The site on bacterial large ribosomal subunit protein uL5 posed a mixed chemical problem. Its helices offered methionine, leucine and aromatic side chains, while the neighboring strands and loops carried arginine and lysine. A binder had to cover nonpolar surface and accommodate flexible positive charges beside it. All complexes of target and binder described here were modeled, and every binding outcome is a prediction rather than a measurement.

Target sequence: MSLMSTYYQKVAPKLMEEFGVKNALALPRIEKVVINVGAAEALSSKDVLEKIKEQIAIITGQRPRITEAKKSISTFKLKEGDPIGVMVTLRGKMAWDFIEKFAKIIAPRIRDFRGLPDEKFDVRGNYSFGMTEQILFPQIDYAKVDKIRGLVFTIVIKNGDPEKSKKLLELLGLPFKK

Starting minibinder, 75 residues: DEELEFYLKEALMQLNLVKKIENSDNVPIEFDIDDEEVLKLKLKDGKVEVEYYDGGELKKIFVMTLEEVKKILEQ

Co-folded model of the target and the binder:
């Protein structure tokens, strides 16, 4: 059974019961997943950005875009419009597939993994997690990796708050620390 | 269009949940795909009417029997 089907058939009824939600349309649900990779060293190499884009496309199945500096930052020698990273927004099937892959395949491969931190929810119940190594994704060919890079993903949750969103993600199988 | 078919399945899952909770033969829902695209579903008289909007304009309308809905939900 897909993770999306699991949400509607098993998770949503439990959330209604636990939080006393009587309107199913008011339940927290997955809206999208936003993935970001910072690559400030890309200022000197367009090839680095293309490698990052290719890796993210392989991981997610969706072509990402380049992010640019919004203003000049002299300490980092950045100018407005300079490419500073790569991002992608996953919706629908792609978002559900990413969450399932992370929970079932990637999280168990994290070195010294003791569970997902539970303090990374914002006031609207969105969850952010930083990974230090993209090579944890099995689709990444380690022999072709020029540099080990981290990525940050944010699970954007509609109708969420920290408590409801944590319970939603726990019921979907994300391994939060105890 | 595989992407729209996925959203339709998710919207039908949501409609089914609302129908069970409200125990009603007439259930309207609005499923936001994003800021521009919306699916409007209405359970009425044993059928589901589906309207697909893009940019506020109705682009598609069709009707599904409950058997067709059940088949989609079982995939």
């Amino acid at each position: 059974m897909s993770l999306m089907s699991t949400y509607y058939q098993k998770v949503a009824p439990k959330l209604m019961e636990e939080f006393g939600v009587k309107n199913a349309l008011a339940l927290p649900r997955i809206e999208k997943v936003v993935i970001n990779v910072g690559a400030a060293e890309a200022l000197s190499s367009k090839d680095v950005l293309e490698k990052i884009k290719e890796q993210i496309a392989i991981i997610t199945g969706q072509r990402p875009r380049i992010t640019e500096a919004k203003k000049s930052i002299s300490t980092f020698k950045l100018k407005e419009g300079d490419p500073i990273g790569v991002m992608v927004t996953l919706r629908g099937k792609m978002a559900w597939d990413f969450i399932e892959k992370f929970a079932k395949i990637i999280a168990p491969r994290i070195r010294d993994f003791r569970g997902l931190p539970d303090e990374k929810f914002d006031v609207r119940g969105n969850y952010s997690f930083g990974m230090t190594e993209q090579i944890l994704f099995p689709q990444i060919d380690y022999a072709k990796v020029d540099k080990i890079r981290g990525l940050v993903f944010t699970i954007v949750i509609k109708n969420g708050d920290p408590e409801k969103s944590k319970k939603l993600l726990e019921l979907l199988g994300l391994p939060f620390k105890k | 269009d595989e992407e729209l078919e996925f959203y339709l399945k998710e919207a039908l899952m949501q409609l089914n949940l609302v129908k069970k909770i409200e125990n009603s033969d007439n259930v309207p829902i609005e499923f936001d795909i994003d800021d521009e695209e919306v699916l409007k579903l209405k359970l009425k008289d044993g059928k589901v009417e589906v309207e697909y909007y893009d940019g506020g304009e109705l682009k598609k309308i069709f009707v599904m029997t409950l058997e067709e809905v059940k088949k989609i939900l079982e995939q």

The starting binder laid its first helix along the target, from Met4 and Trp96 at one end to Met16, Ala24 and Leu25 at the other. Its first strand reached target Leu25, Arg29 and Lys158. Each mutant carried replacements in the binder and was compared with the incumbent, the best design up to that point.

The first mutant, p.Asp32Glu, was less likely to bind than the starting design, by the model. Asp32, on the binder's first strand, had formed a salt bridge with target Lys158. Glutamate kept the charge and added a methylene group, but the mutant had no reliably modeled placement on the target, so the fate of that bridge was unknown.

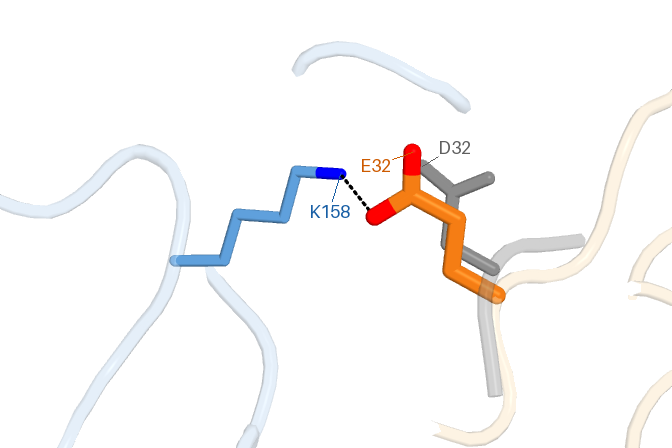
The replacement p.Asp32Glu near target Lys158, with the old side chain in gray, the new one in orange and target residues in blue. In every panel, a dashed line is a polar contact in that particular model; only those that persist from model to model count as bonds in the text.

Combining p.Met13Phe with p.Asp32Glu also reduced predicted binding. Binder Met13, in the first helix, had rested against target Ser5 and Tyr8, and phenylalanine exchanged its pliable chain for a rigid ring. The complex was again uncertain. Since Glu32 had already produced a loss alone, this mutant said little about the ring.

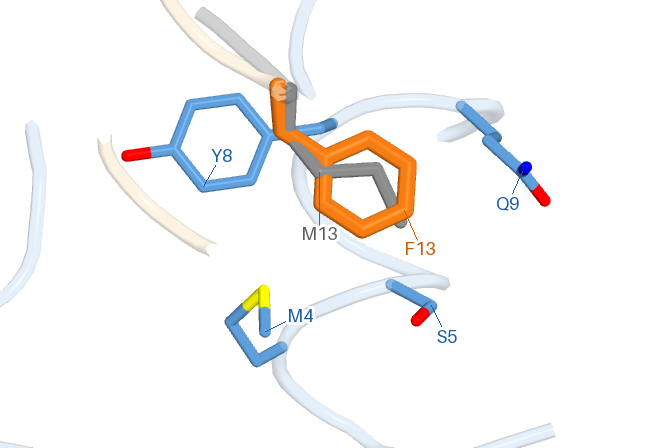
The replacement p.Met13Phe with target Met4, Ser5, Tyr8 and Gln9.

With p.Lys9Val and p.Asp32Glu, predicted binding was essentially unchanged, and the starting design remained the incumbent. Binder Lys9 had lain against target Met4, which the shorter valine only grazed. Glu32 kept the salt bridge to target Lys158, and the backbone of binder Ile33 gained a hydrogen bond to target Arg91. Glutamate could therefore reach the lysine. Valine may have offset its cost, though not through any evident gain in packing at position 9.

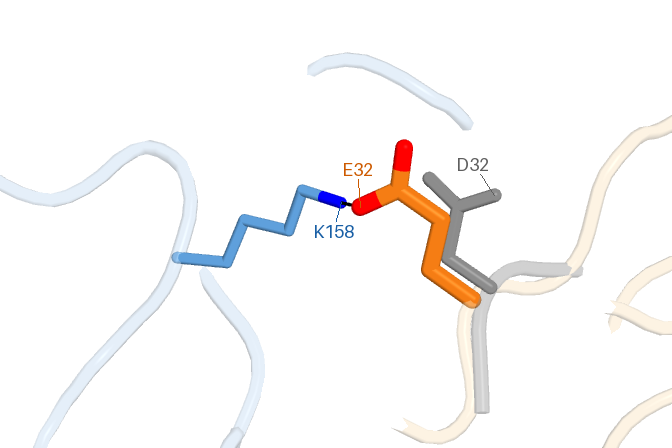
The replacement p.Asp32Glu beside target Lys158.

The pair p.Lys9Phe and p.Leu17Trp brought a large predicted loss. Both put aromatic rings on the binder's first helix, where Lys9 had met target Met4 and Leu17 had met target Ala24. No dependable binding mode emerged. Crowding by the much larger tryptophan was plausible, but could not be separated from the change at position 9.

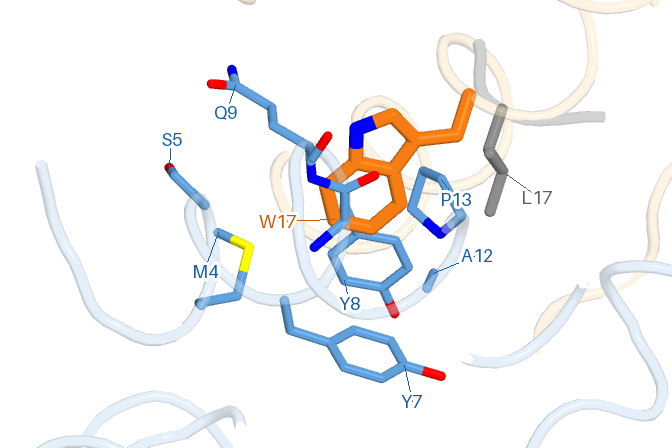
The replacement p.Leu17Trp, laid onto the earlier design's pose, with target residues including Tyr8, Gln9, Ala12 and Pro13.

On its own, p.Leu17Val made the binder far less likely to bind, by the model. Valine remained hydrophobic, but it is shorter than leucine, branches close to the backbone and is less suited to a helix. The model could not place this mutant with confidence. The contact with target Ala24 seemed to call for leucine's particular reach and shape.

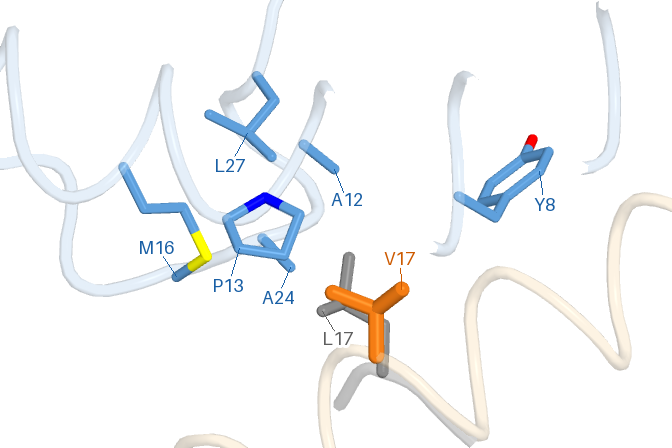
The replacement p.Leu17Val with target Tyr8, Ala12, Pro13, Met16, Ala24 and Leu27.

A mutant carrying p.Phe6Asp and p.Leu17Arg underperformed severely in silico. Binder Phe6, near the start of the first helix, had nestled among target Met4, Gly92, Lys93 and Trp96. Aspartate removed that ring, while arginine put a charge where leucine had covered target Ala24. Burying either charge would probably be costly, but the unresolved complex left their shares unknown.

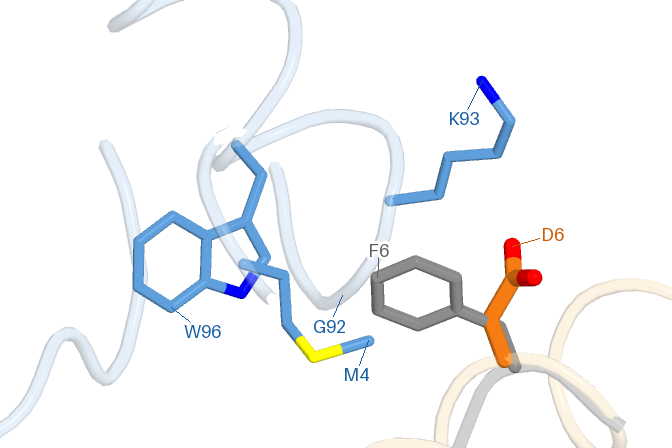
The replacement p.Phe6Asp, laid onto the earlier design's pose, with target Met4, Gly92, Lys93 and Trp96.

Together, p.Gln14Met and p.Ile21Ser improved predicted binding, and this mutant became the incumbent. Binder Gln14 had contacted target Tyr8 and Leu25. Methionine kept both and reached Ala24 as well, offering a nonpolar chain to a largely nonpolar patch. Farther along the helix, Ile21 had packed against target Met16, whereas serine only brushed Met16 and Lys22. Binder Asp32 also settled against target Lys158, and binder Asp34 gained a salt bridge to target Arg91. The contacts made methionine the likelier source of the gain, although neither replacement was tested alone here.

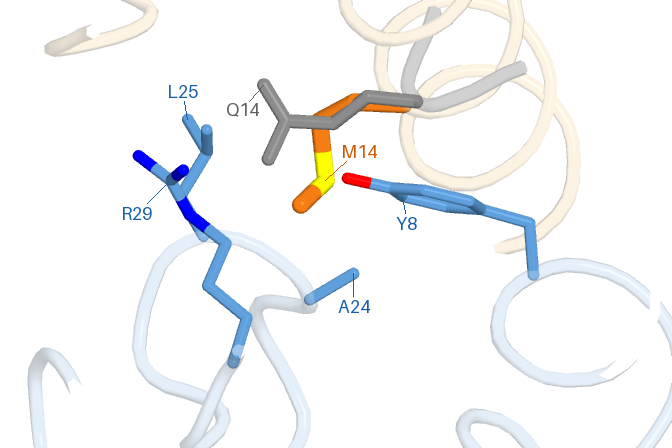
The replacement p.Gln14Met with target Tyr8, Ala24, Leu25 and Arg29.

Against this new incumbent, p.Phe6Leu with p.Leu17Lys sharply reduced predicted binding. Leucine preserved hydrophobicity at position 6 but lacked the flat face that phenylalanine had presented near target Gly92 and Trp96. Lysine again brought a charge to the position facing target Ala24. With no trustworthy complex, and position 17 already sensitive, the result did not establish whether Leu6 alone was tolerable.

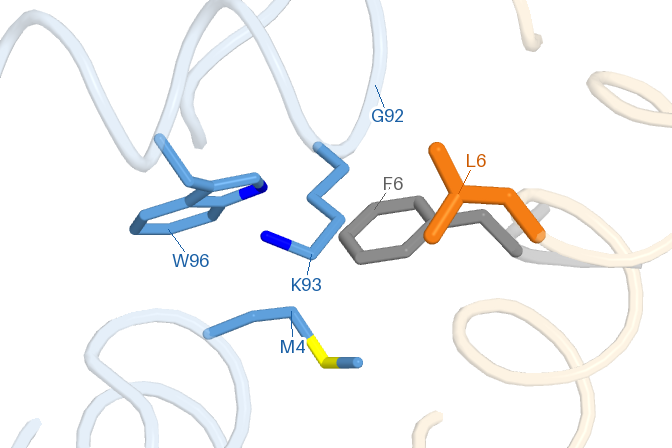
The replacement p.Phe6Leu, laid onto the earlier design's pose, with target Met4, Gly92, Lys93 and Trp96.

Introducing p.Lys9Tyr and p.Asp34Leu gave a predicted loss. Binder Asp34, in a loop, had lain against target Arg91 and paired with its charge, which leucine could not do. Tyrosine placed a bulky ring where lysine had touched target Met4. The mutant's placement was uncertain, and either the missing carboxylate or the ring could have been responsible.

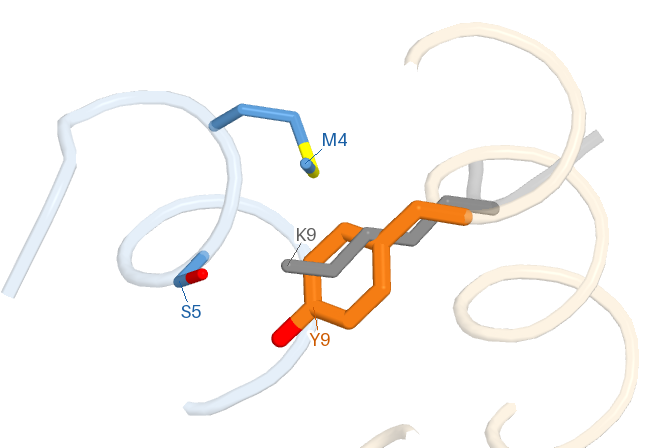
The replacement p.Lys9Tyr with target Met4 and Ser5.

The single replacement p.Phe31Tyr left the binder much less likely to bind, by the model. Phe31, on the binder's first strand, had packed against target Arg29. Tyrosine added only a hydroxyl, yet no convincing complex was obtained. The tip of the ring may have lacked room or a hydrogen-bonding partner for that group.

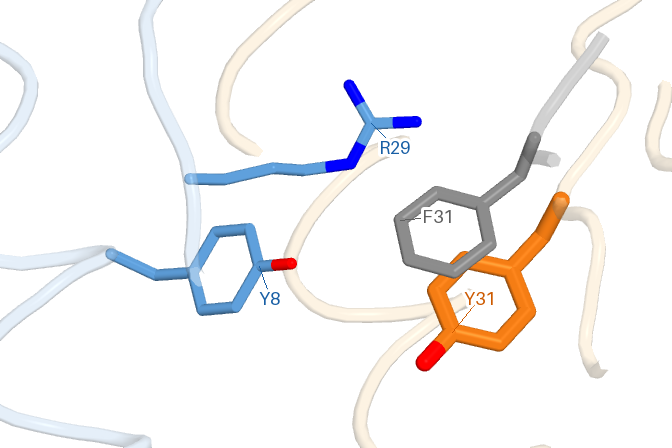
The replacement p.Phe31Tyr with target Tyr8 and Arg29.

The mutant with p.Leu8Ile and p.Glu51Lys outperformed the incumbent in silico, and both replacements were carried forward. Neither position 8, in the binder's first helix, nor position 51, in its third strand, touched the target consistently before or after. Contacts therefore did not explain the gain. Altered packing within the binder or its less negative net charge may have contributed.

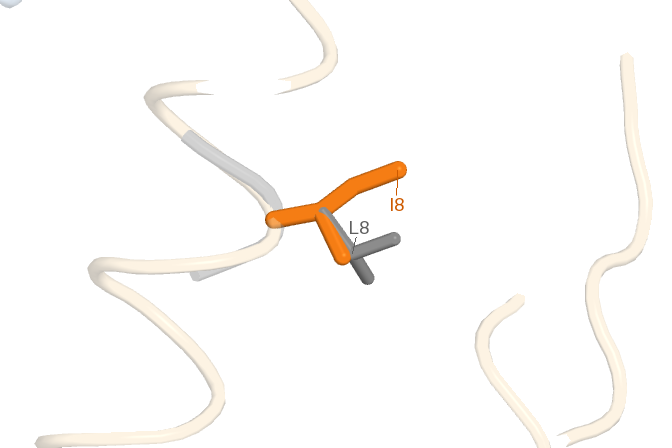
The replacement p.Leu8Ile, with no target residue close enough to be drawn.

Predicted binding fell steeply with p.Met13Phe and p.Glu49Lys. Phenylalanine touched the same target residues as methionine had in the incumbent: Met4, Ser5, Tyr8 and Gln9. Position 49, on the binder's third strand, had no lasting target contact in either form. Elsewhere, binder Asp32 lost its backbone hydrogen bond to target Arg29 and its packing against Lys158. Binder Asp34 lay against target Arg91 but lost the salt bridge, while binder Val18 gained contact with target Leu25. The rigid ring might have shifted the binder enough to disturb these polar pairings, though Lys49 could not be excluded as a cause.

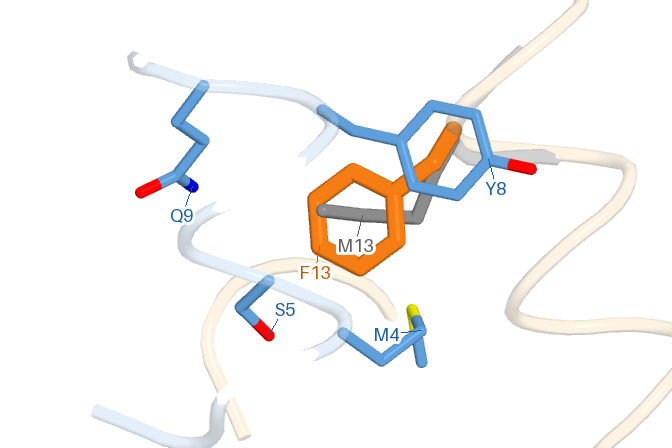
The replacement p.Met13Phe among target Met4, Ser5, Tyr8 and Gln9.

Pairing p.Phe6Met with p.Phe31Ile produced a large predicted loss. The binder gave up both the ring beside target Trp96 and the ring against target Arg29, and its position on the target became uncertain. Both new side chains were hydrophobic, which suggested that aromatic shape mattered at one or both sites.

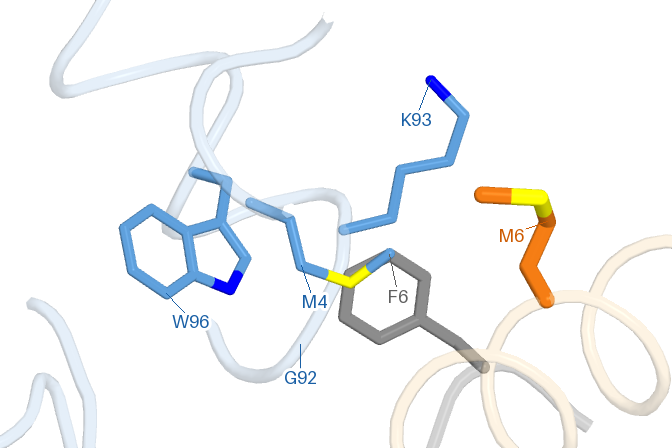
The replacement p.Phe6Met with target Met4, Gly92, Lys93 and Trp96.

With p.Ser21Ile and p.Asp34Glu, the binder was more likely to bind, by the model, and this mutant became the incumbent. Restoring isoleucine turned a glancing contact with target Met16 back into nonpolar packing. Binder Glu34 kept the salt bridge to target Arg91 and packed against it, but also pressed against the like charge of target Glu31. The gain could thus have concealed a cost at position 34.

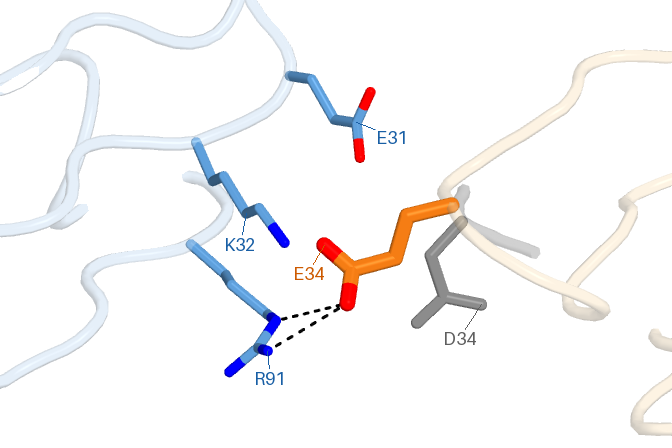
The replacement p.Asp34Glu with target Glu31, Lys32 and Arg91.

The reversion p.Glu34Asp yielded a further predicted gain and was kept. The shorter side chain retained the salt bridge to target Arg91 without approaching target Glu31, probably relieving repulsion. Binder Glu3 and Asp32 gained salt bridges to target Arg91 and Lys158, respectively, and binder Tyr7 came to rest against Arg91. This result also pointed to Ile21 as the useful half of the preceding pair and, by inference, to Met14 as the useful partner of Ser21 earlier.

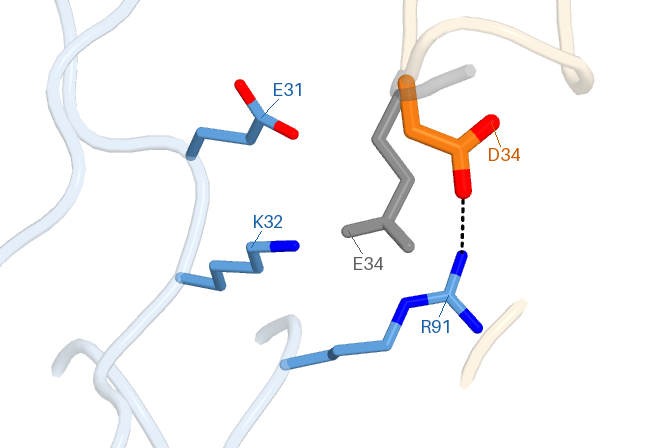
The replacement p.Glu34Asp with target Glu31, Lys32 and Arg91.

A mutant combining p.Met13Phe and p.Glu22Gln underperformed by a wide margin in silico. Phenylalanine again preserved the contacts with target Met4, Ser5, Tyr8 and Gln9. Binder Gln22 made a hydrogen bond to the backbone of target Ala24, where glutamate had made no persistent contact. However, binder Glu3 and Tyr7 both lost their hold on target Arg91. Phe13 had now appeared in losses with three different partners, making it the likelier cause, though it was never isolated.

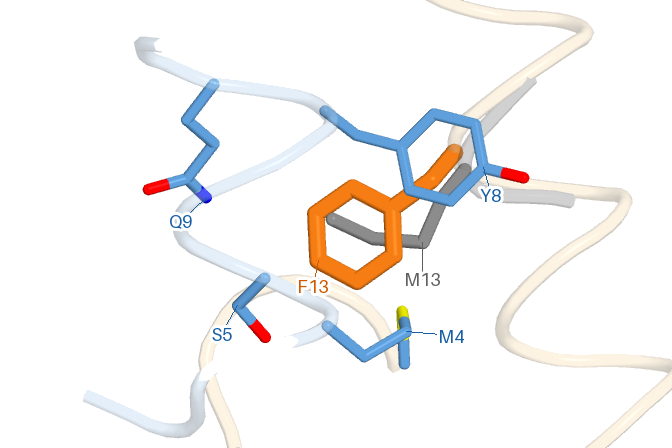
The replacement p.Met13Phe against target Met4, Ser5, Tyr8 and Gln9.

The replacements p.Asn16Met and p.Asp32Glu greatly reduced predicted binding. Position 16, in the binder's first helix, made no regular target contact with either side chain. Glu32 reproduced aspartate's backbone hydrogen bond to target Arg29, along with its packing and salt bridge at target Lys158. The contacts offered no explanation for the loss, and the two replacements could not be disentangled.

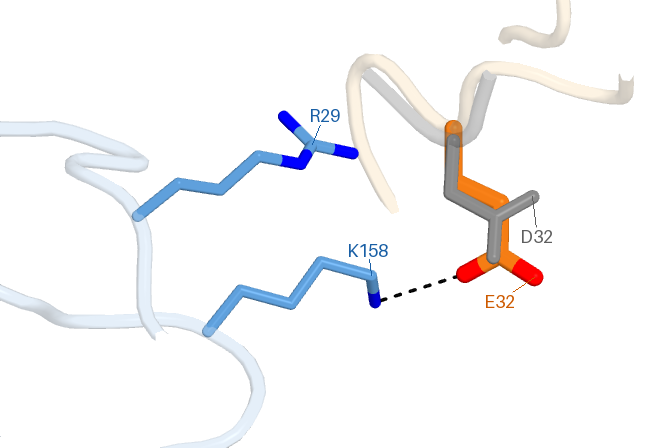
The replacement p.Asp32Glu with target Arg29 and Lys158.

The best design overall was the one obtained by returning position 34 to aspartate. It had a confidently modeled interface and was far more likely to bind than the starting design, by the model. After the reversions, it differed from the start only by p.Leu8Ile, p.Gln14Met and p.Glu51Lys.

Final binder: DEELEFYIKEALMMLNLVKKIENSDNVPIEFDIDDEEVLKLKLKDGKVEVKYYDGGELKKIFVMTLEEVKKILEQ

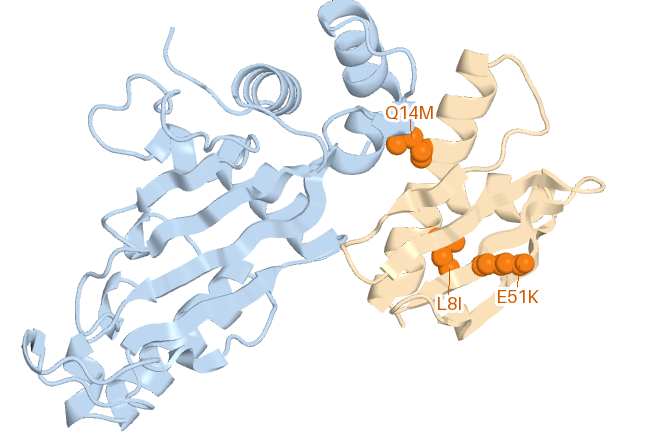
The whole final complex, with the target in pale blue, the binder in pale orange and the side chains that differ from the start as orange spheres.

For this target, the predictions favored a largely nonpolar helix face with closely matched side chains. On the binder, that meant Phe6 against target Met4, Gly92, Lys93 and Trp96, flexible Met13 along the target's first helix, and Met14 across target Tyr8, Ala24 and Leu25. Leu17 suited target Ala24 and Ile21 suited target Met16, while Phe31 on the strand covered target Arg29. The evidence came from single replacements at positions 17 and 31, but only from pairs at positions 6, 13, 14 and 21. Binder Glu10, hydrogen-bonded to target Tyr8, and binder Ile29, against target Leu25, were never varied.

Around that core, the predictions favored short acidic side chains: binder Asp32 for target Lys158 and binder Asp34 for target Arg91, which binder Glu3 and Glu37 also engaged. They argued against shortening Leu17, adding a hydroxyl to Phe31, or lengthening the acid at position 34 toward target Glu31. Less firmly, they discouraged glutamate at position 32, rings at positions 9 and 13, charge or extra bulk at position 17, and removal of the ring at position 6.